# Mutating a minibinder against a cyanobacterial peptidoglycan-binding protein

The target was a peptidoglycan-binding protein from Cyanophyceae, or possibly one domain of it. Its site combined a helical face with neighbouring loops, one of them rich in glycine. All complexes were computer models, so both the structures and the binding outcomes were predicted rather than measured.

Target sequence: MVYSLSQFKAVLNGLGYNLGPDGHGGNYGNLLDSYTQAAIYEFQTEHRLPSTGVLDSATIEKARQLVRNLQHSLNLAVNAQLPVNEFYGVNTVKAVMQFQKTYDLPITGIAGYAVRKCLDNIVKQQLRQQLNSQRVSV

Starting 78-residue minibinder: MSEKEFKSEEARKAYEEYKKAVEKLEELIKKAGGKIKEEDVEEAEDILLSFIAKFPPGVNKEEFLEELLKLFDNLLKQ

Initially, the binder's second helix met target V90, V93 and I110 and formed hydrogen bonds near the target's N-terminus and glycine-rich loop. Its third helix lay along target V90, K94, M97, I107 and T108. Each round mutated the working design, the best so far, and was compared with it. All mutations were in the binder.

## Round 1: K54→N

K54→N merited a look because it improved predicted binding. In a binder loop, K54 had only grazed target P21 and D22, whereas asparagine hydrogen-bonded to the backbone of target G23. A short amide plausibly suited the accessible backbone of this glycine-rich loop. Although binder L65 lost its packing on target T108, N54 was carried forward.

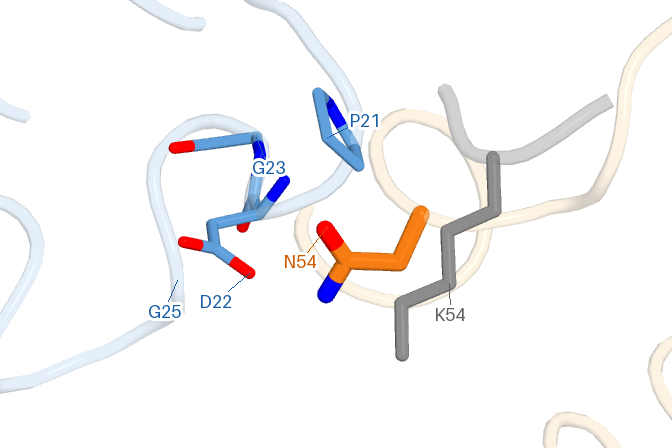
K54→N beside target P21, D22, G23 and G25, with the old side chain gray, the new one orange and target residues blue. The close-ups each come from a single predicted structure, whose polar contacts are dashed; the discussion ignores those that don't recur across predictions.

## Round 2: D73→Y

According to the prediction, D73→Y made the binder far worse at holding the target. D73, in the third helix, had formed a salt bridge with target K94, which a bulky, neutral tyrosine could not reproduce. The variant had no reliable binding pose, and aspartate stayed.

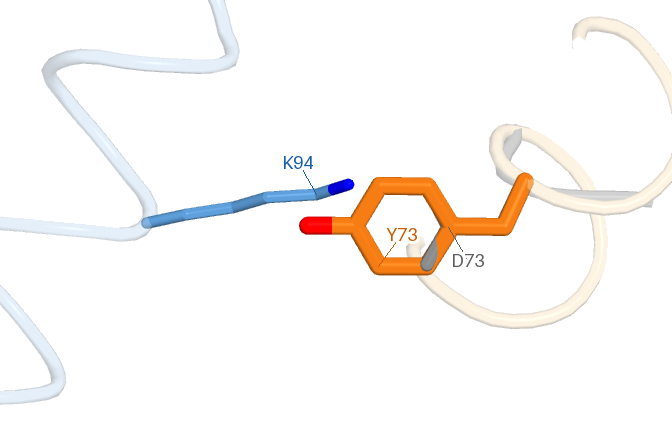
D73→Y near target K94, overlaid on the earlier pose.

## Round 3: N54→L

N54→L registered a steep drop in predicted affinity, with no dependable model of the complex. Leucine's side chain could not make the hydrogen bond to target G23. The original lysine had also lacked that bond, however, so a hydrophobic group may additionally have been unwelcome beside this polar loop. N54 was retained.

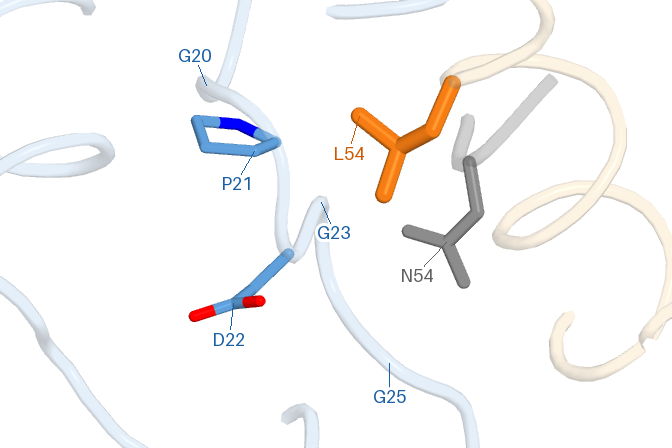
N54→L near target P21, D22 and G23, overlaid on the earlier pose.

## Round 4: L48→A, L49→M and F72→M

The bottom line on L48→A, L49→M and F72→M was much poorer predicted binding. Binder L48 and F72 had packed against target V90, and L49 against target G89. A smaller side chain and two more flexible ones may have loosened this cluster, but their effects could not be separated. The pose became uncertain and the set was discarded.

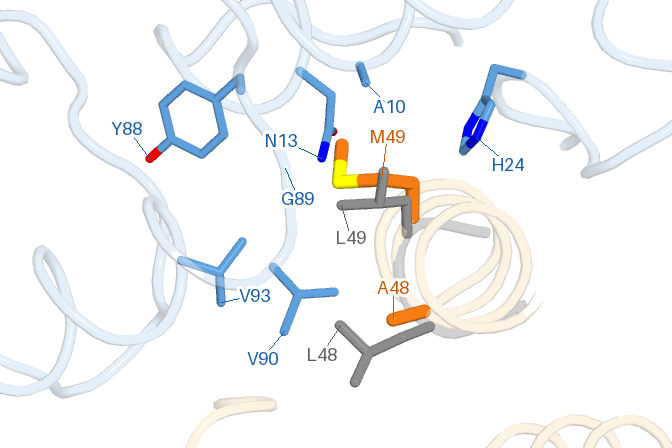
L48→A and L49→M near target Y88, G89, V90 and V93, overlaid on the earlier pose.

## Round 5: L69→Y

The computed outcome for L69→Y, relative to the working design, was a large loss. L69 had rested against target K94 and M97 from the third helix. A longer, rigid ring may not have fitted there, although no trustworthy pose emerged to show this. Leucine was kept.

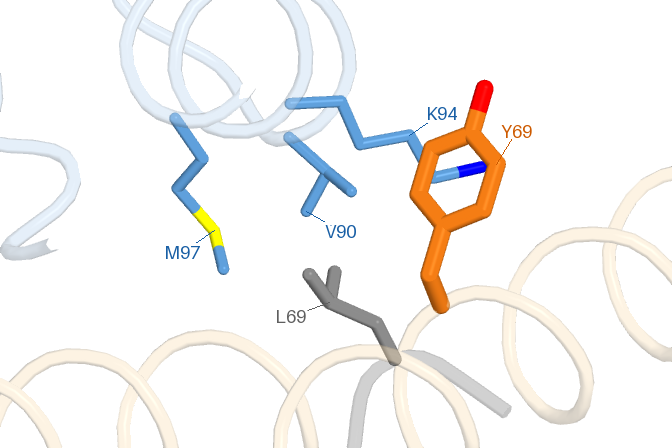
L69→Y near target V90, K94 and M97, overlaid on the earlier pose.

## Round 6: D46→N, L49→R and F72→N

With D46→N, L49→R and F72→N, predicted binding suffered badly. Binder D46 had only brushed target H24, while L49 and F72 had covered target G89 and V90. Putting charged and polar groups into nonpolar contacts was a plausible cause, though no mutation was isolated. The variant could not be placed confidently and was dropped.

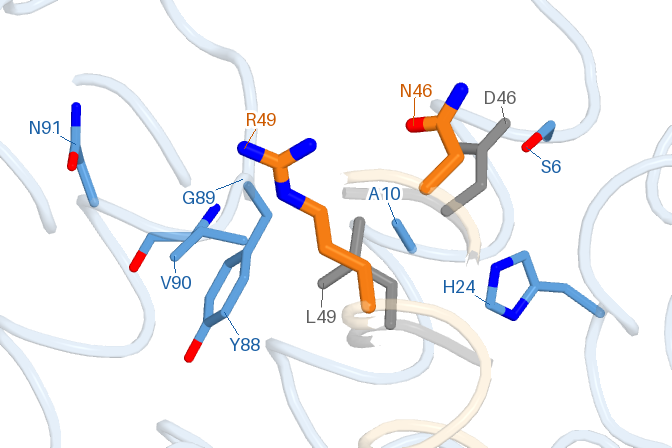
D46→N and L49→R near target H24, G89 and V90, overlaid on the earlier pose.

## Round 7: I52→M, K61→H and E62→W

The combination of I52→M, K61→H and E62→W merited a look because it severely impaired predicted binding. Binder I52 had packed on target V93 and I110, K61 on T108, and E62 on I107. Reshaping all these side chains may have spoiled the fit along that target loop. No reliable pose identified a culprit, and none was kept.

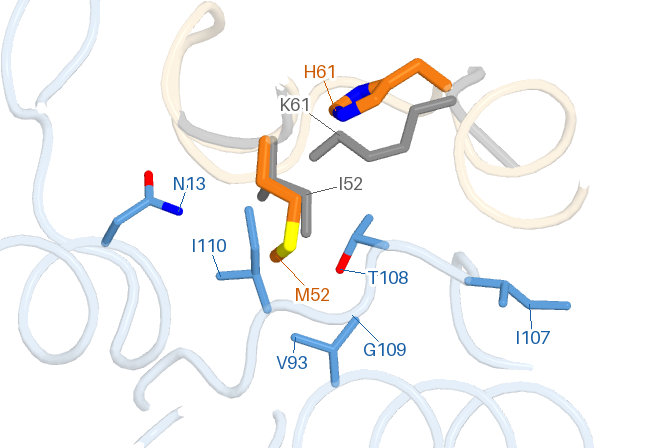
I52→M and K61→H near target V93, I107, T108 and I110.

## Round 8: I52→A

According to the prediction, I52→A left the binder much less able to hold the target, and its position was unresolved. Alanine was probably too short to reach target V93 and I110 from the second helix as isoleucine had. I52 remained.

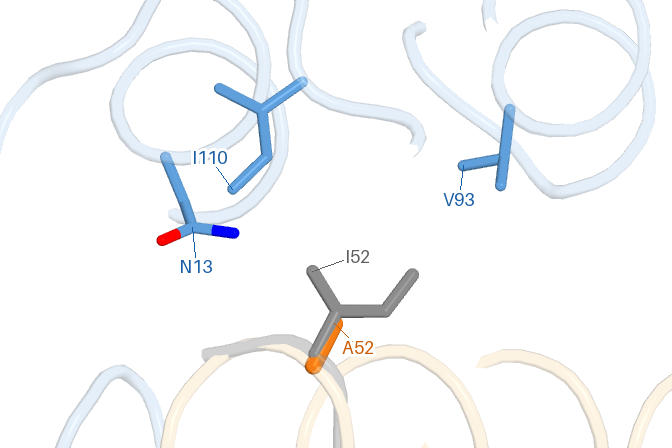
I52→A near target N13, V93 and I110, overlaid on the earlier pose.

## Round 9: F72→Y

F72→Y registered a rise in predicted affinity. Tyrosine packed on target V90 just as phenylalanine had, preserving the aromatic contact while adding a hydroxyl. No new hydrogen bond to the target appeared, so the contacts did not explain the gain. Y72 joined the working design.

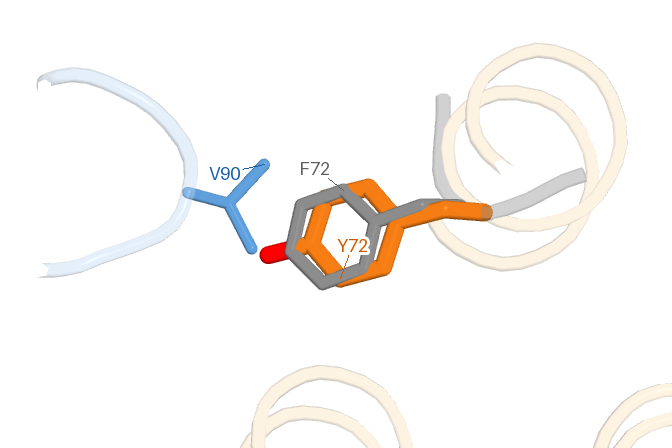
F72→Y beside target V90.

## Round 10: L49→K, E62→L and L69→N

The bottom line on L49→K, E62→L and L69→N was far weaker predicted binding, without a credible pose. Binder L49 had by then been packing on target Y28, E62 on I107, and L69 on K94 and M97. Making both leucines polar may have cost hydrophobic contact on both binding helices, but individual effects were unknown. The set was rejected.

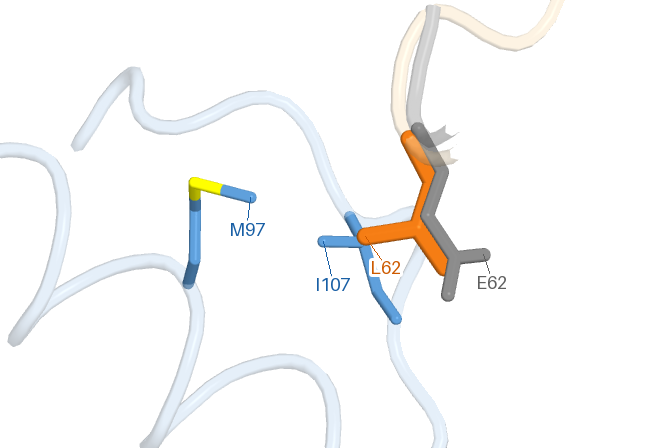
E62→L near target M97 and I107, overlaid on the earlier pose.

## Round 11: I52→F

Against the working design, the computed outcome for I52→F was a large loss. The aromatic ring may not have been accommodated, in this version of the binder, where isoleucine had met target V93 and I110. The modelled arrangement was too uncertain to confirm that, and isoleucine stayed.

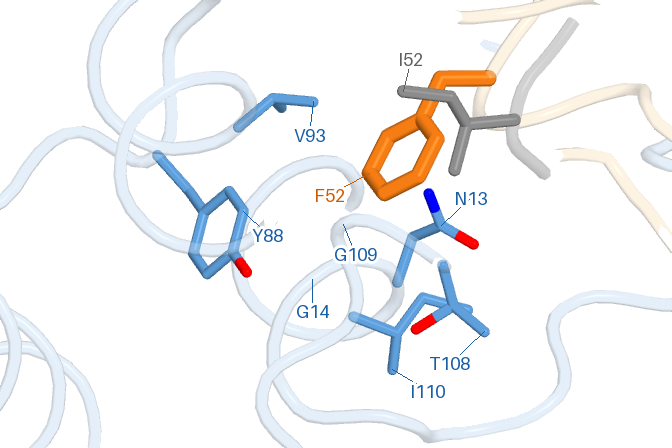
I52→F near target Y88, V93, G109 and I110.

## Round 12: E66→W

With E66→W, predicted binding improved. Glutamate in the third helix had scarcely reached target M97, whereas tryptophan packed on both M97 and I107, its broad ring presumably suiting this nonpolar patch. Elsewhere, binder D46 gained packing on target Y28, binder L65 regained target T108, and binder A53 formed a backbone hydrogen bond with target G26. W66 was carried forward.

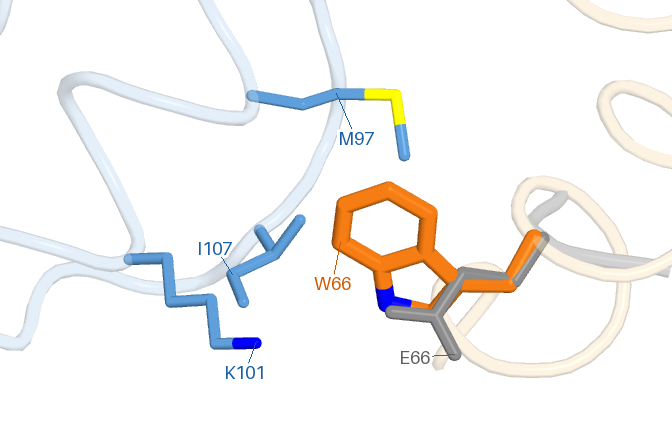
E66→W beside target M97, K101 and I107.

## Round 13: P57→L

P57→L merited a look because it left predicted binding about the same. The loop proline had packed on target G23 and H24, while leucine made no lasting contact. Binder S50 also lost target Y28, and the bond between binder A53 and target G26 disappeared. These contacts seemed dispensable, but with no gain, P57 was kept.

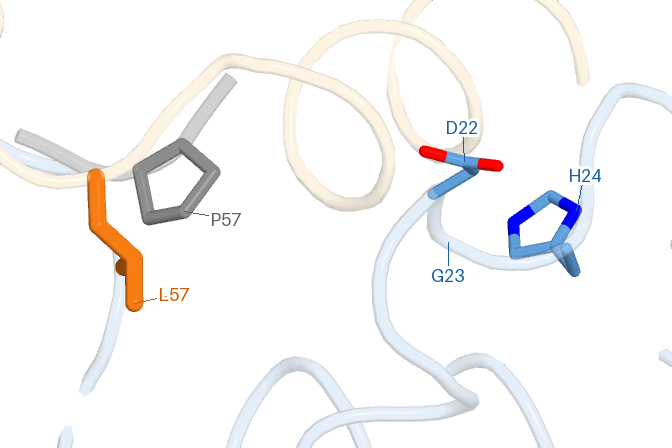
P57→L near target D22, G23 and H24.

## Round 14: I52→T, A53→I and Y72→L

According to the prediction, I52→T, A53→I and Y72→L together made the binder far worse at holding the target. Binder I52 and Y72 had supplied packing on target V93, I110 and V90, and the A53 backbone had hydrogen-bonded to target G25 and G26. Reduced packing or crowding of that close backbone approach could have been responsible. With no dependable pose, the cause remained open, and the set was discarded.

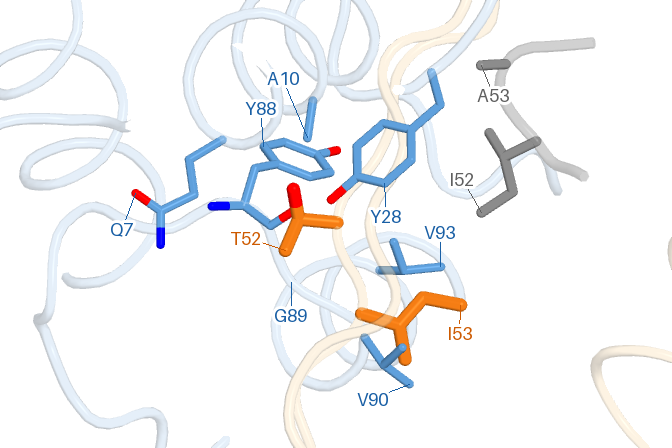
I52→T and A53→I near target Y28, Y88, V90 and V93, overlaid on the earlier pose.

## Round 15: D73→N

D73→N registered a fall in predicted affinity. Asparagine, similar in size but uncharged, lost the salt bridge to target K94 and found no stable partner. The binder shifted: A53 gained packing on target G23 but lost its bond to G26, and binder D46 and S50 lost target Y28. Together with the tyrosine result, this suggested that the charge mattered. D73 was retained.

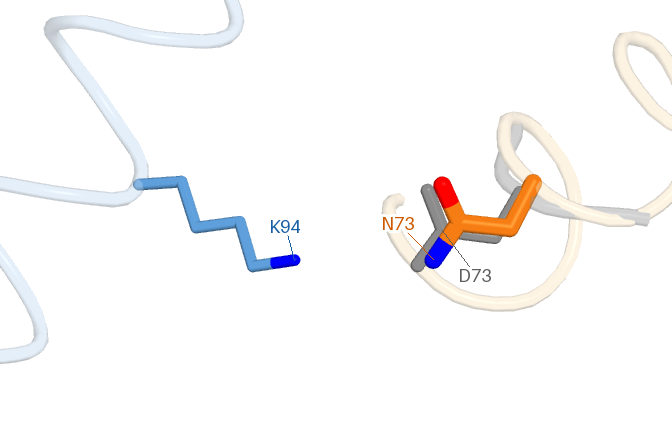
D73→N near target K94.

## Round 16: F55→Y

The bottom line on F55→Y was essentially unchanged predicted binding. The loop phenylalanine had grazed target H24, whereas tyrosine packed on target P21 in a shifted pose. Binder D46 and L49 lost their contacts with target Y28, perhaps offsetting the new packing. F55 stayed.

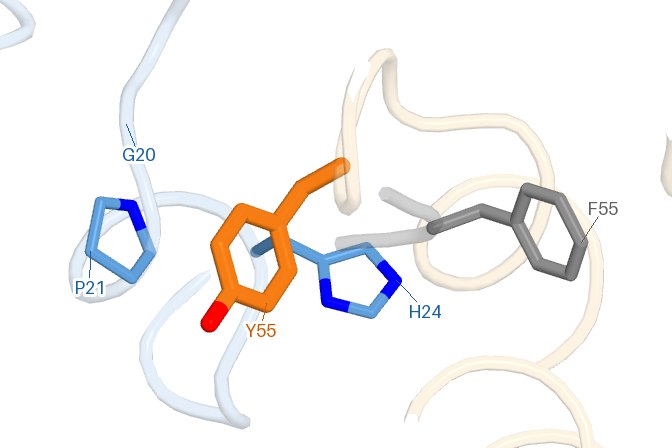
F55→Y near target G20, P21 and H24, with the old binder overlaid on the new pose.

## Round 17: L49→A

The computed outcome for L49→A, compared with the working design, was a large loss, with no convincing pose. L49 had packed on target Y28, and trimming it to a methyl group probably left a gap. Previously mutated only in combinations, this leucine now appeared important in its own right and was kept.

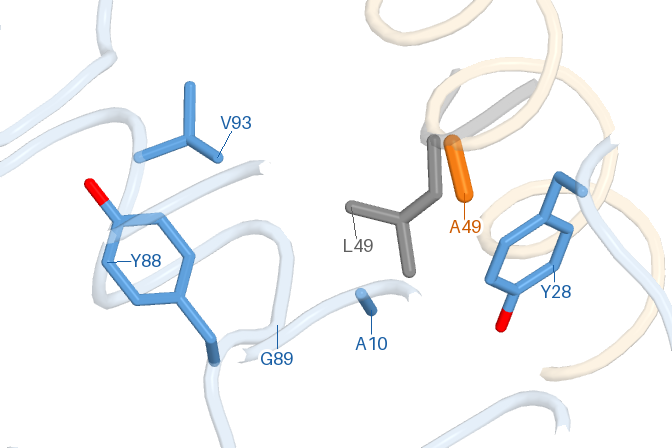
L49→A near target A10, Y28, Y88 and G89, overlaid on the earlier pose.

## Round 18: V41→I, L48→I and I52→F

With V41→I, L48→I and I52→F, predicted binding improved. Binder position 41 had no persistent target contact before or after, and position 48 kept its packing on target V90. F52 retained target V93 and I110 and also reached Y88 and G109. Binder L49 gained target V90, while the binder's A53, P57 and K61 lost contacts with target G26, H24 and T108, respectively.

I52→F alone had fared very poorly in round 11. The accompanying mutations, or W66 acquired in between, may have allowed the ring to fit, so no single change could be credited. All three were carried forward.

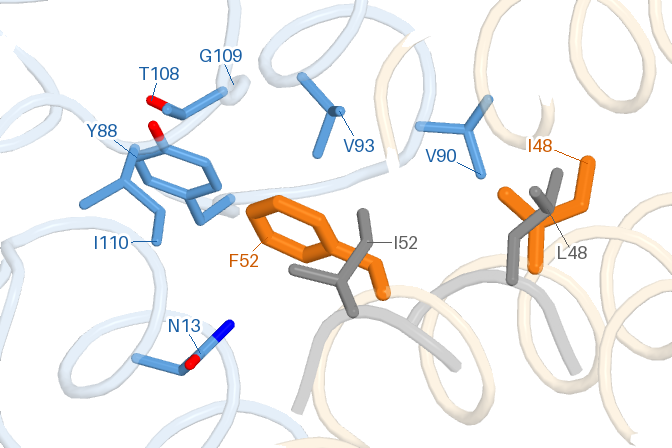
L48→I and I52→F beside target Y88, V90, V93, G109 and I110.

## Round 19: L28→I, I36→V and D73→Y

The combination of L28→I, I36→V and D73→Y merited a look because it sharply impaired predicted binding, leaving no reliable pose. Binder L28, in the first helix, and I36, in a loop, had made no sustained target contact. D73→Y again removed the salt bridge to target K94 and was the likeliest cause given round 2, although effects on the binder's fold could not be excluded. None was adopted.

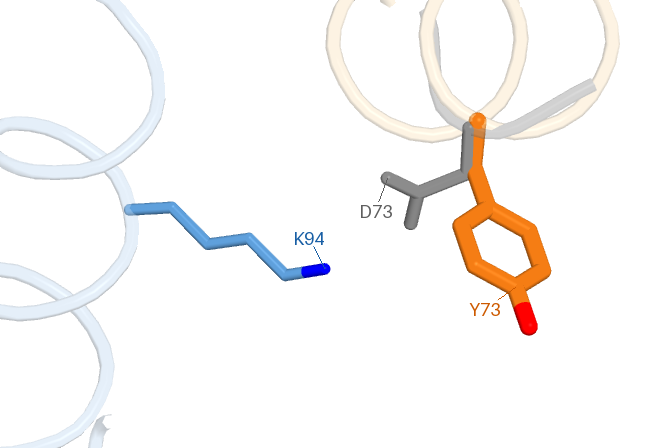
D73→Y near target K94, overlaid on the earlier pose.

## The resulting design and the target's preferences

The best design came from round 18 and carried V41→I, L48→I, I52→F, K54→N, E66→W and F72→Y. It was predicted to bind far better than the starting design, with a confidently modelled interface.

Final sequence: MSEKEFKSEEARKAYEEYKKAVEKLEELIKKAGGKIKEEDIEEAEDIILSFFANFPPGVNKEEFLWELLKLYDNLLKQ

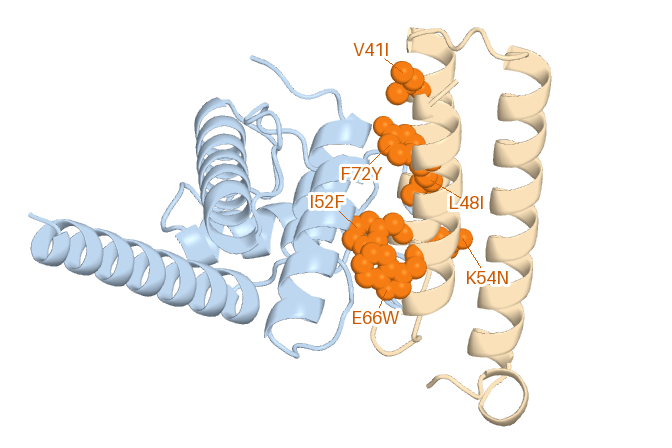
The final complex, with the target pale blue, the binder pale orange and side chains that differ from the start as orange spheres.

The predictions favored broad hydrophobic coverage from both binding helices. On the second helix, I48 met target V90, and L49 met Y28, G89 and V90. Position 52 needed a substantial nonpolar side chain against target V93 and I110, with phenylalanine favored only in the later sequence context. On the third helix, L65, W66 and L69 surrounded target M97, W66 also reached Q98 and I107, and tyrosine was preferred to phenylalanine at 72, against V90.

The predictions also favored aspartate at binder position 73, paired with target K94, and asparagine at 54, beside the glycine-rich loop. In the final model N54 packed on target G26 instead of bonding to G23, so that particular bond did not appear essential. Binder loop positions 55 and 57 tolerated the replacements tried. The changes to avoid, by these predictions, were alanine at 49 or 52, tyrosine at 69, leucine at 54 and loss of the negative charge at 73.